Researcher: The target is a DUF3575 domain-containing protein from Polaribacter vadi, and the binder is a 75-residue minibinder.
Target sequence: MSKKSLTIVVLLNTSILLCQTINSIKVDGLKSVLGIYQIELEHFKDNKWSYGLGFTFVDTSLRLFAKDETNSFDGFSISPFVRYYKNNNKSNSAFYQSNLRYFSVDLESDGKPREKMISLDINYGYQIKLYKKLFLETTIGIGAMYFLEGSETYKADFIPYPMLNLNITYKI
Starting binder sequence: SRARRLAFFLAAFFPVGSRIEPIDGNDRSYVVTQRIGNFYFVYIFDEDDNLYFYLFRADDDGRLRLLFFLFVRRR

Predicted structure:
Amino acid sequence: MSKKSLTIVVLLNTSILLCQTINSIKVDGLKSVLGIYQIELEHFKDNKWSYGLGFTFVDTSLRLFAKDETNSFDGFSISPFVRYYKNNNKSNSAFYQSNLRYFSVDLESDGKPREKMISLDINYGYQIKLYKKLFLETTIGIGAMYFLEGSETYKADFIPYPMLNLNITYKI
Amino acid sequence: SRARRLAFFLAAFFPVGSRIEPIDGNDRSYVVTQRIGNFYFVYIFDEDDNLYFYLFRADDDGRLRLLFFLFVRRR
Repeated sequence: MSKKSLTIVVLLNTSILLCQTINSIKVDGLKSVLGIYQIELEHFKDNKWSYGLGFTFVDTSLRLFAKDETNSFDGFSISPFVRYYKNNNKSNSAFYQSNLRYFSVDLESDGKPREKMISLDINYGYQIKLYKKLFLETTIGIGAMYFLEGSETYKADFIPYPMLNLNITYKI
Repeated sequence: SRARRLAFFLAAFFPVGSRIEPIDGNDRSYVVTQRIGNFYFVYIFDEDDNLYFYLFRADDDGRLRLLFFLFVRRR
């Protein structure tokens, strides 16, 4: 599958997901401290399967700690995902989640083009009902990242990475 | 540098267990370490912006066993 084909697949899935009923909204509290603001919108297909769309805005100049400009970068990500709950989507449950992520980030502040990347990560998580419709979710996973347009910085096929998320979730 | 910015992107976007350290006596080389359980994801960015990736597994004694290595040459 070509790099352009992967981008098209992400964009098409994003468009389809925007037409669905939203059953759950998630905000990543851990990343927010770092200036990475991630929201996920989830649609419950049934009691076990769900799919959705993540939106991430990155501006590390807004982080609460370490406001050194030499460490700052900005960008965004769009991430369709699929989740399978081992029990069900309205109670304490483990789940599996796979995310396909498109990134557009400025890793250099010298006028060079933004880096375009696609990644896939697979996660295992657990959600805990806190109060009524409020849930806390933690996830752990592993993924691989791929530069779409041949990074000016790196000529690499894939860069592996771990993933950890801590979400505050409201179920509608 | 670009290597530093990529290191901070990795640490910020995939943050848990992430640590960024200059290599002894070299302000332009960095190590990013990300830990999940007994697995260590280690990214070394050298002065020429090359990337060395190591995946280690720690045994019960804390010794690191190399599972996977990848070298990424700067363009």
How does the starting design sit?

Modeller: All of this is modelled: the structures and the binding outcomes are computed predictions, not experimental findings. In the model, the binder's first helix lies against the target, with Phe9 and Phe13 among greasy target residues such as Phe103. The binder's sheet covers the target strand around Ile159 to Pro162, using Phe41, Tyr43 and Phe53. Arg2, at the start of the helix, pairs with the target's Glu108 and Glu152.

Researcher: Take glutamine 34 to phenylalanine, on the binder's second strand. Would it help or hurt the interaction with the target?

Modeller: Help, by the prediction, so this candidate becomes the running best. Gln34 already rests on the target's Pro162, and Phe34 rests there too. A likely reason is that a greasy aromatic ring suits proline better than a polar amide does.

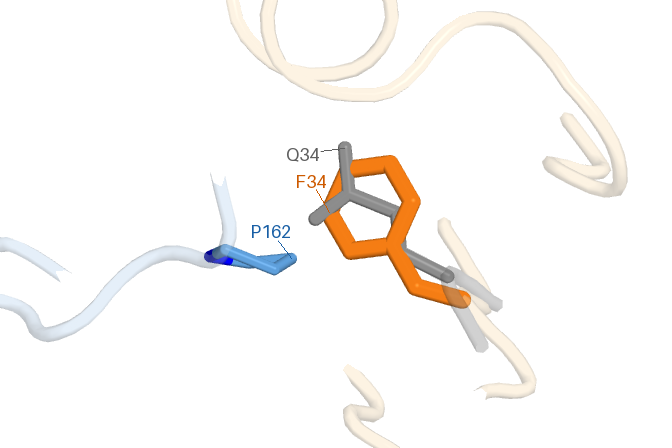
Glutamine 34 to phenylalanine beside the target's Pro162, with the old side chain in gray, the new one in orange and target residues in blue. Each close-up shows one of several predicted models, with close polar atoms joined by dashes; a bond that most other predictions lack is treated as absent in the text.

Researcher: Next, three mutations together: arginine 5 to tryptophan and phenylalanine 13 to glutamine in the helix, and valine 72 to leucine on the last strand. Does the binder bind the target better with them?

Modeller: No, far worse is the prediction, and the running best stands. Arg5 had hydrogen-bonded through its side chain to the backbone of the target's Ser72, while Phe13 sat among Phe103, Met145, Tyr161 and Met163. Tryptophan cannot replace arginine's charge, and glutamine is polar in a greasy site. The variant has no reliable model, so the blame can't be divided.

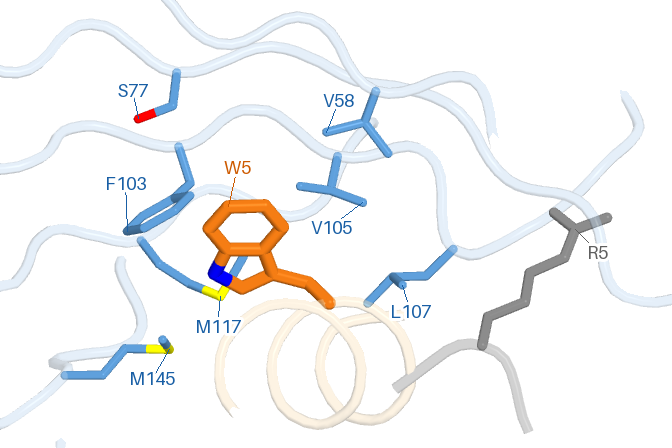
Arginine 5 to tryptophan, laid onto the earlier design's pose, near the target's Phe73, Phe103, Val105 and Leu107.

Researcher: Now phenylalanine 8 to isoleucine and phenylalanine 13 to methionine in the helix, plus arginine 74 to methionine in the tail. Is that variant a stronger or weaker binder than the running best?

Modeller: Weaker, as predicted, so it is dropped. Phe8 and Arg74 had only marginal contacts; Phe13 was the well-packed one. Losing its ring may matter most, but the three changes came together and the new contacts can't be trusted.

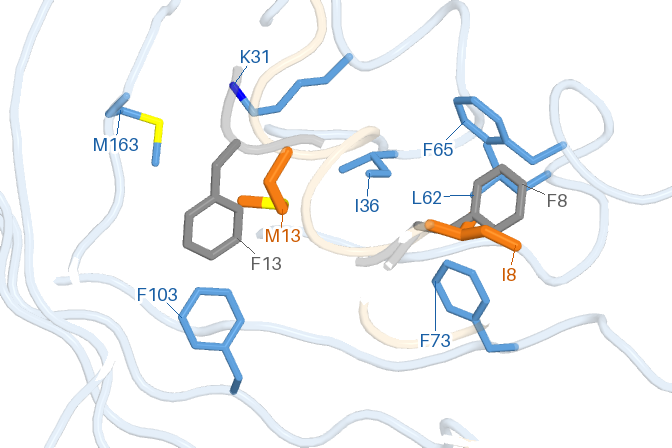
Phenylalanine 13 to methionine and phenylalanine 8 to isoleucine, near the target's Ile36, Phe73, Phe103 and Met163.

Researcher: Take the tail alone: arginine 74 to proline. How would it change the binder's engagement with the target?

Modeller: It is expected to weaken engagement, and the running best is kept. Arg74 skims the target's loop from Glu152 to Lys155. Proline gives up a positive charge near that glutamate, a possible reason, though the contact was slight and the new pose is uncertain.

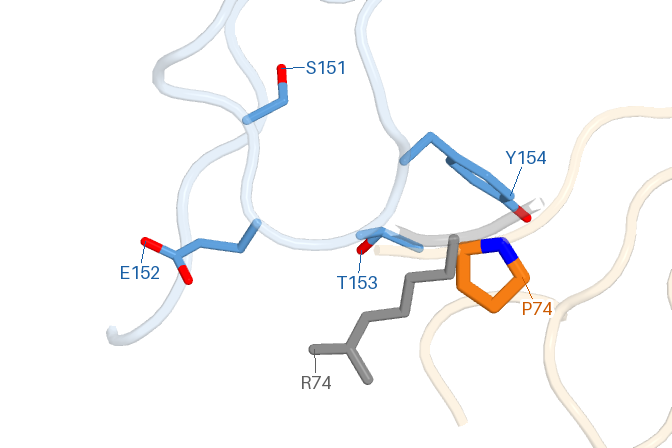
Arginine 74 to proline beside the target's Ser151, Glu152, Thr153 and Tyr154.

Researcher: Three strand mutations now: phenylalanine 34 to leucine, isoleucine 36 to phenylalanine, and phenylalanine 41 to leucine. Do they disrupt the binder's association with the target?

Modeller: Yes, the prediction is a disrupted association, and the candidate is set aside. All three positions lean on the target's Pro162. The set removes two aromatic rings and adds one, which may cover the proline less well. Without a dependable pose, no single change can be singled out.

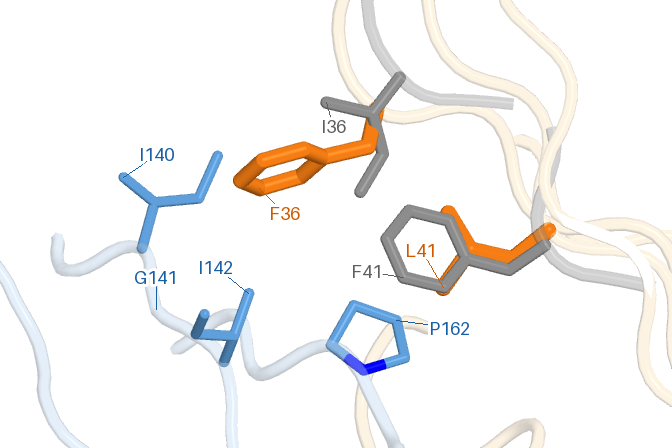
Isoleucine 36 to phenylalanine and phenylalanine 41 to leucine, near the target's Ile140, Ile142 and Pro162.

Researcher: Back to the helix: phenylalanine 13 to tryptophan, alone. Is binding better after it, or not?

Modeller: Not; it is predicted to be worse, so Phe13 stays. Trp13 keeps Phe103 and Met163 and gains Ile36 and Thr56, but loses Met145, Tyr161 and a backbone hydrogen bond to Leu164. The larger ring probably fits this pocket less well.

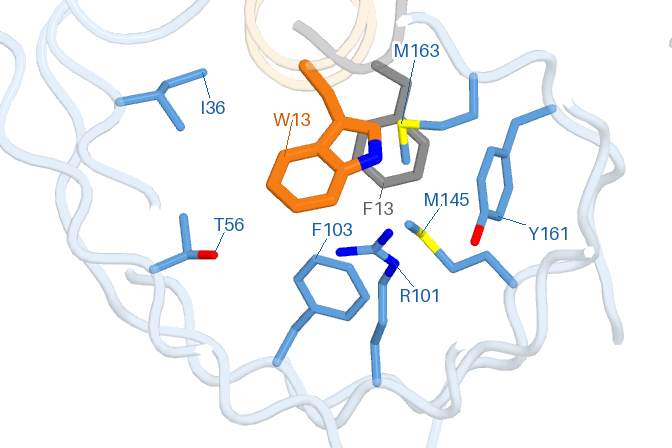
Phenylalanine 13 to tryptophan among the target's Ile36, Phe103, Met145, Tyr161 and Met163.

Researcher: Consider arginine 5 to leucine and phenylalanine 8 to tyrosine in the helix, with phenylalanine 53 to aspartate on the fourth strand. Would they help or hurt?

Modeller: Hurt, and badly, in the prediction; nothing is carried forward. Leucine can't make Arg5's side-chain bond to the Ser72 backbone, and aspartate puts a charge where Phe53 had rested on the target's Pro160. Either could explain the loss, but the variant's pose is unreliable.

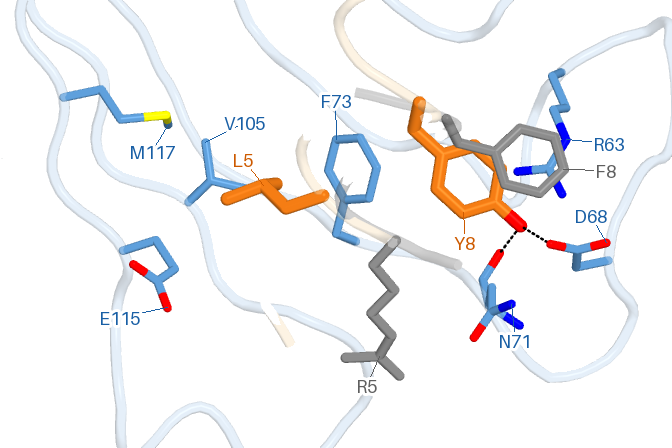
Arginine 5 to leucine and phenylalanine 8 to tyrosine, near the target's Arg63, Asn71, Phe73 and Glu115.

Researcher: Another trio: alanine 11 to lysine in the helix, phenylalanine 14 to leucine in the loop after it, and phenylalanine 41 to tryptophan on the third strand. Does the binder bind better with these?

Modeller: Yes, better, according to the prediction, and all three enter the running best. Trp41 reaches Ile142, Pro160 and Tyr161 as well as Pro162. Leu14 gives up several greasy contacts, but its backbone now bonds to the target's Lys31. Lys11 only grazes Glu69. The broader aromatic surface at 41 is a plausible source of the gain, though not an isolated one.

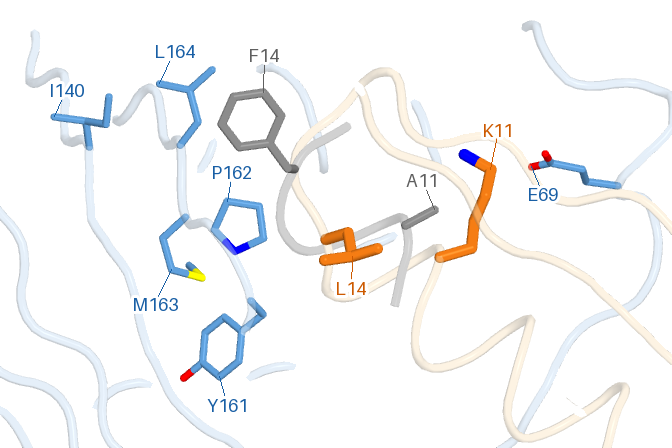
Phenylalanine 14 to leucine and alanine 11 to lysine, near the target's Glu69, Pro162, Met163 and Leu164.

Researcher: Onto that, add alanine 12 to lysine in the helix, leucine 70 to arginine on the last strand, and arginine 74 to proline again. Is this a stronger or weaker binder than the running best?

Modeller: Much stronger, by the prediction, and it takes over as the running best. Lys12 adds a hydrogen bond to the target's Asn71 and packs on Phe73. Arg70 keeps its contact with Phe158 and gains a salt bridge to Asp157. Pro74 costs salt bridges to Glu115 and Glu149. The new polar and charged pairings likely outweigh that cost, but the shares are unknown.

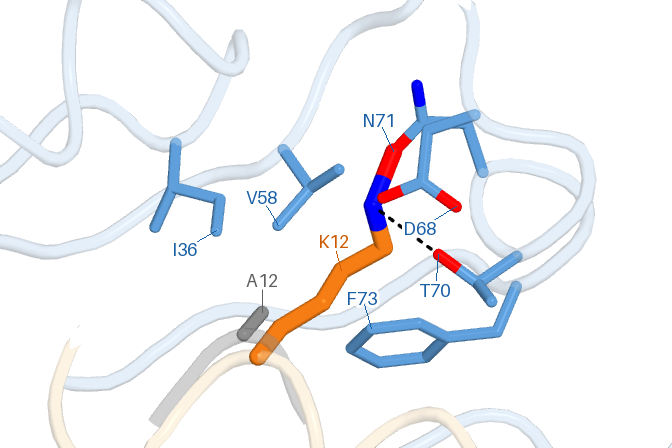
Alanine 12 to lysine near the target's Ile36, Asp68, Asn71 and Phe73.

Researcher: With that background, try phenylalanine 13 to tryptophan again, with isoleucine 20 to arginine on the first strand and arginine 73 to glutamate in the tail. How would engagement change?

Modeller: It weakens, the model predicts, so the running best is unchanged. Trp13 keeps all of Phe13's contacts and adds Lys31, while Glu73 gains a salt bridge to Lys155. Residue 20 touches nothing steadily before or after. The contacts listed don't explain the loss.

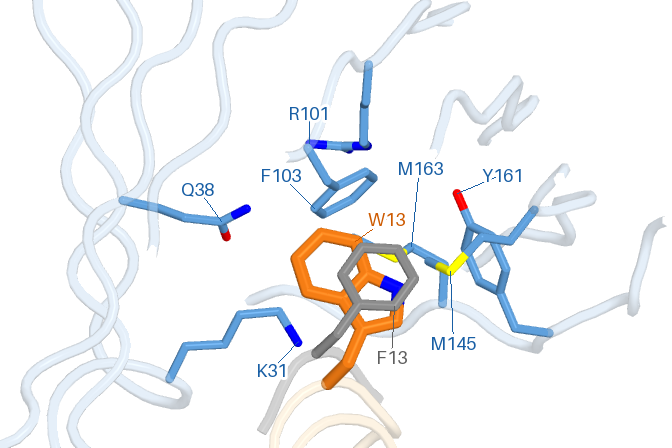
Phenylalanine 13 to tryptophan near the target's Lys31, Arg101, Phe103, Met145 and Tyr161.

Researcher: What about phenylalanine 13 to glutamate, phenylalanine 53 to isoleucine and valine 72 to arginine? Do they disrupt the association?

Modeller: Yes, severely, in the prediction, and the candidate is rejected. Phe13 sits among greasy residues, Phe53 on Pro160, and Val72 on Phe147, Tyr154 and Asp157. A negative charge at 13 is a likely problem, but there is no trustworthy pose to separate the three.

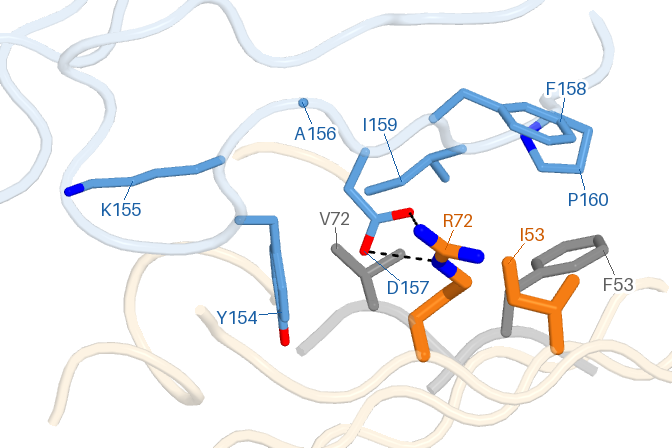
Valine 72 to arginine and phenylalanine 53 to isoleucine, near the target's Tyr154, Asp157, Phe158 and Pro160.

Researcher: Then arginine 2 to glutamate, lysine 12 to leucine, and valine 16 to isoleucine in the loop. Is binding better, or not?

Modeller: Not; it is predicted to be far worse, and the running best holds. Glu2 loses Arg2's side-chain bonds to Thr153 and to the backbone of Glu152. Leu12 loses the hydrogen bond to Asn71. Ile16 still packs on Leu30. Lost polar pairings probably matter, in unknown proportion.

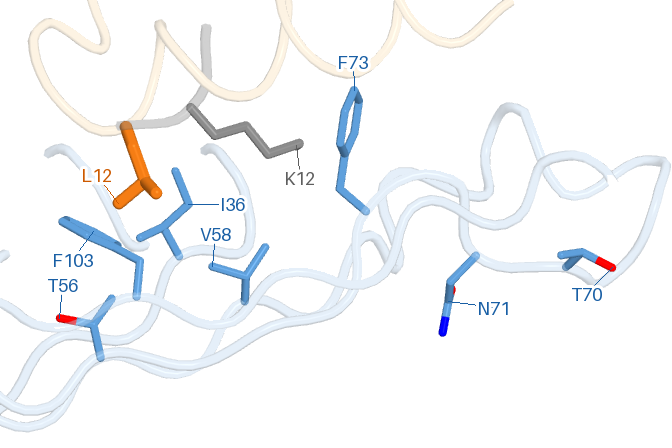
Lysine 12 to leucine near the target's Ile36, Asn71, Phe73 and Phe103.

Researcher: Isolate the tail change: arginine 73 to glutamate. Help or hurt?

Modeller: Neither, really: predicted binding is about the same, and Arg73 is retained. The backbone pairing with the target's Lys155 survives, and Glu73 adds a salt bridge to that lysine. Arg2 loses its hydrogen bond to Thr153, which may offset the gain.

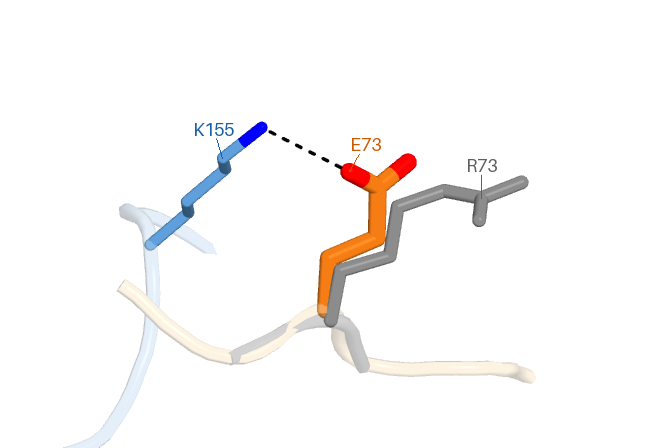
Arginine 73 to glutamate beside the target's Lys155.

Researcher: And arginine 5 to methionine, by itself. Does the binder bind better?

Modeller: No, far worse, in the prediction, so arginine stays. Met5 still packs on Leu107 and Glu108 and adds Asn71, yet the side-chain hydrogen bond to the Ser72 backbone is gone. Methionine has neither the charge nor the hydrogen-bonding group, which probably explains the drop.

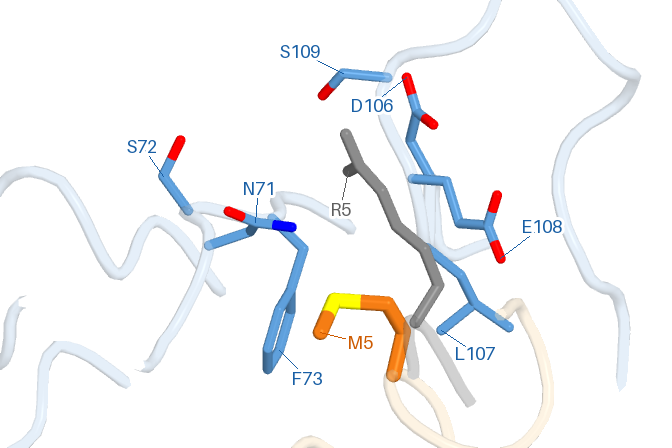
Arginine 5 to methionine near the target's Asn71, Ser72, Leu107 and Glu108.

Researcher: Arginine 4 to alanine, arginine 5 to tryptophan and phenylalanine 13 to tyrosine, all in the helix: stronger or weaker than the running best?

Modeller: Much weaker, as modelled, and not kept. Arg4 barely met the target. Trp5 packs on Phe73 and Leu107 but lacks arginine's bond to Ser72. Tyr13 bonds to Arg101 but loses Met145 and Tyr161. The missing Arg5 bond is a reasonable suspect, not a proven one.

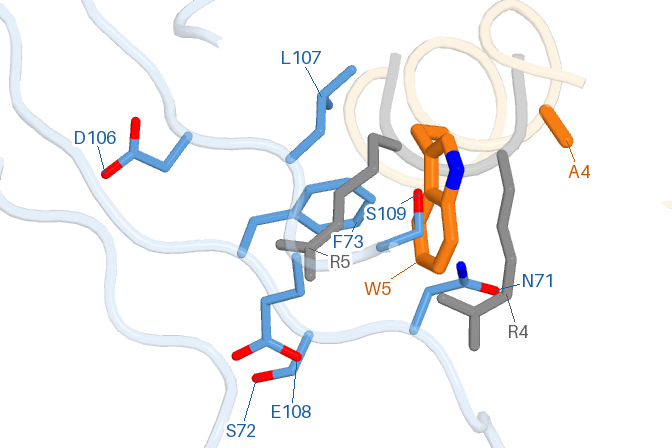
Arginine 5 to tryptophan and arginine 4 to alanine, near the target's Ser72, Phe73, Leu107 and Glu108.

Researcher: How would arginine 2 to methionine, arginine 5 to leucine and leucine 14 to valine change engagement?

Modeller: They are predicted to weaken it greatly, leaving the running best in place. The binder shifts, and neither Met2 nor Leu5 keeps a steady contact. Val14 holds Pro162 but loses the backbone bond to Lys31. Removing two arginines strips out their polar pairings, a likely cause, though the effects are not separated.

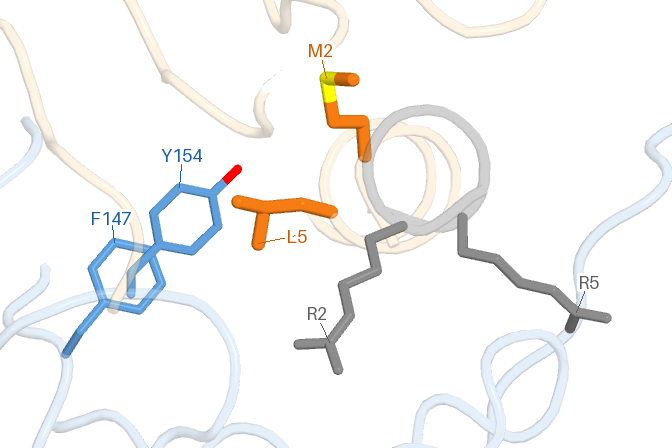
Arginine 5 to leucine and arginine 2 to methionine, with the old binder laid onto the new pose, near the target's Phe147 and Tyr154.

Researcher: Last, tyrosine 43 to phenylalanine on the third strand. Does it disrupt the association?

Modeller: Yes, strongly, by the prediction, so Tyr43 remains. Phe43 still packs on Ile159 and adds Tyr161, but it has no hydroxyl and loses the side-chain hydrogen bond to the Pro160 backbone. That lost bond is the likeliest reason.

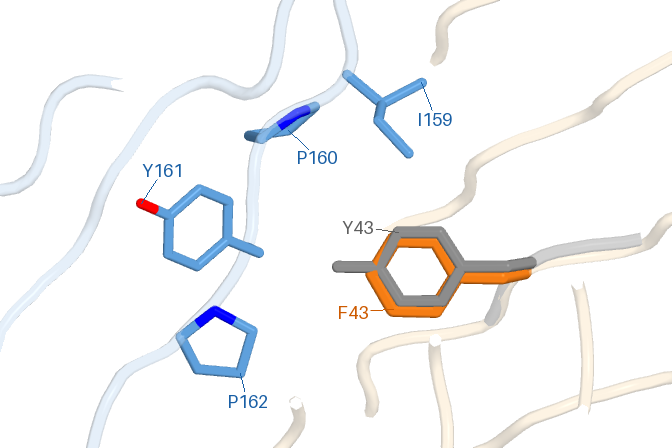
Tyrosine 43 to phenylalanine near the target's Ile159, Pro160, Tyr161 and Pro162.

Researcher: Which candidate is the overall best?

Modeller: The one that brought in Lys12, Arg70 and Pro74, on top of Phe34, Lys11, Leu14 and Trp41. It is predicted to bind far better than the starting design.
Overall best binder sequence: SRARRLAFFLKKFLPVGSRIEPIDGNDRSYVVTFRIGNFYWVYIFDEDDNLYFYLFRADDDGRLRLLFFRFVRPR

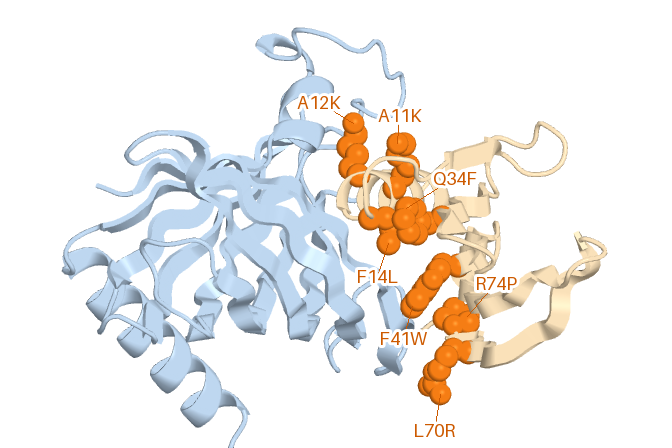
The whole final complex, with the target in pale blue, the binder in pale orange and side chains that differ from the start as orange spheres.

Researcher: So what does this target want from a binder?

Modeller: The predictions favor a greasy, aromatic core with well-placed polar groups around it. At 13, phenylalanine is the safest choice: tryptophan alone is worse, and the glutamine, methionine, glutamate and tyrosine versions all sit in losing sets. Over Pro162, phenylalanine at 34 helps by itself, and tryptophan at 41 arrives in a winning set. Position 53 seems to want its phenylalanine on Pro160, though its replacements were never tested alone.

Two polar side chains have the clearest support. Arg5 reaches the Ser72 backbone and Tyr43 the Pro160 backbone, and losing either one alone is predicted to be very costly, even when packing remains. Arg2, near Glu152 and Thr153, looks valuable too, as do Lys12 by Asn71 and Arg70 by Asp157, but those rest on combined changes.

The tail is less settled. Position 73 tolerates arginine or glutamate. Proline at 74 hurts alone in an early background, yet belongs to the best design. What to avoid is trading Arg5 or Tyr43 for a purely greasy side chain, enlarging Phe13, and, more tentatively, putting an acid at 2, 13 or 53.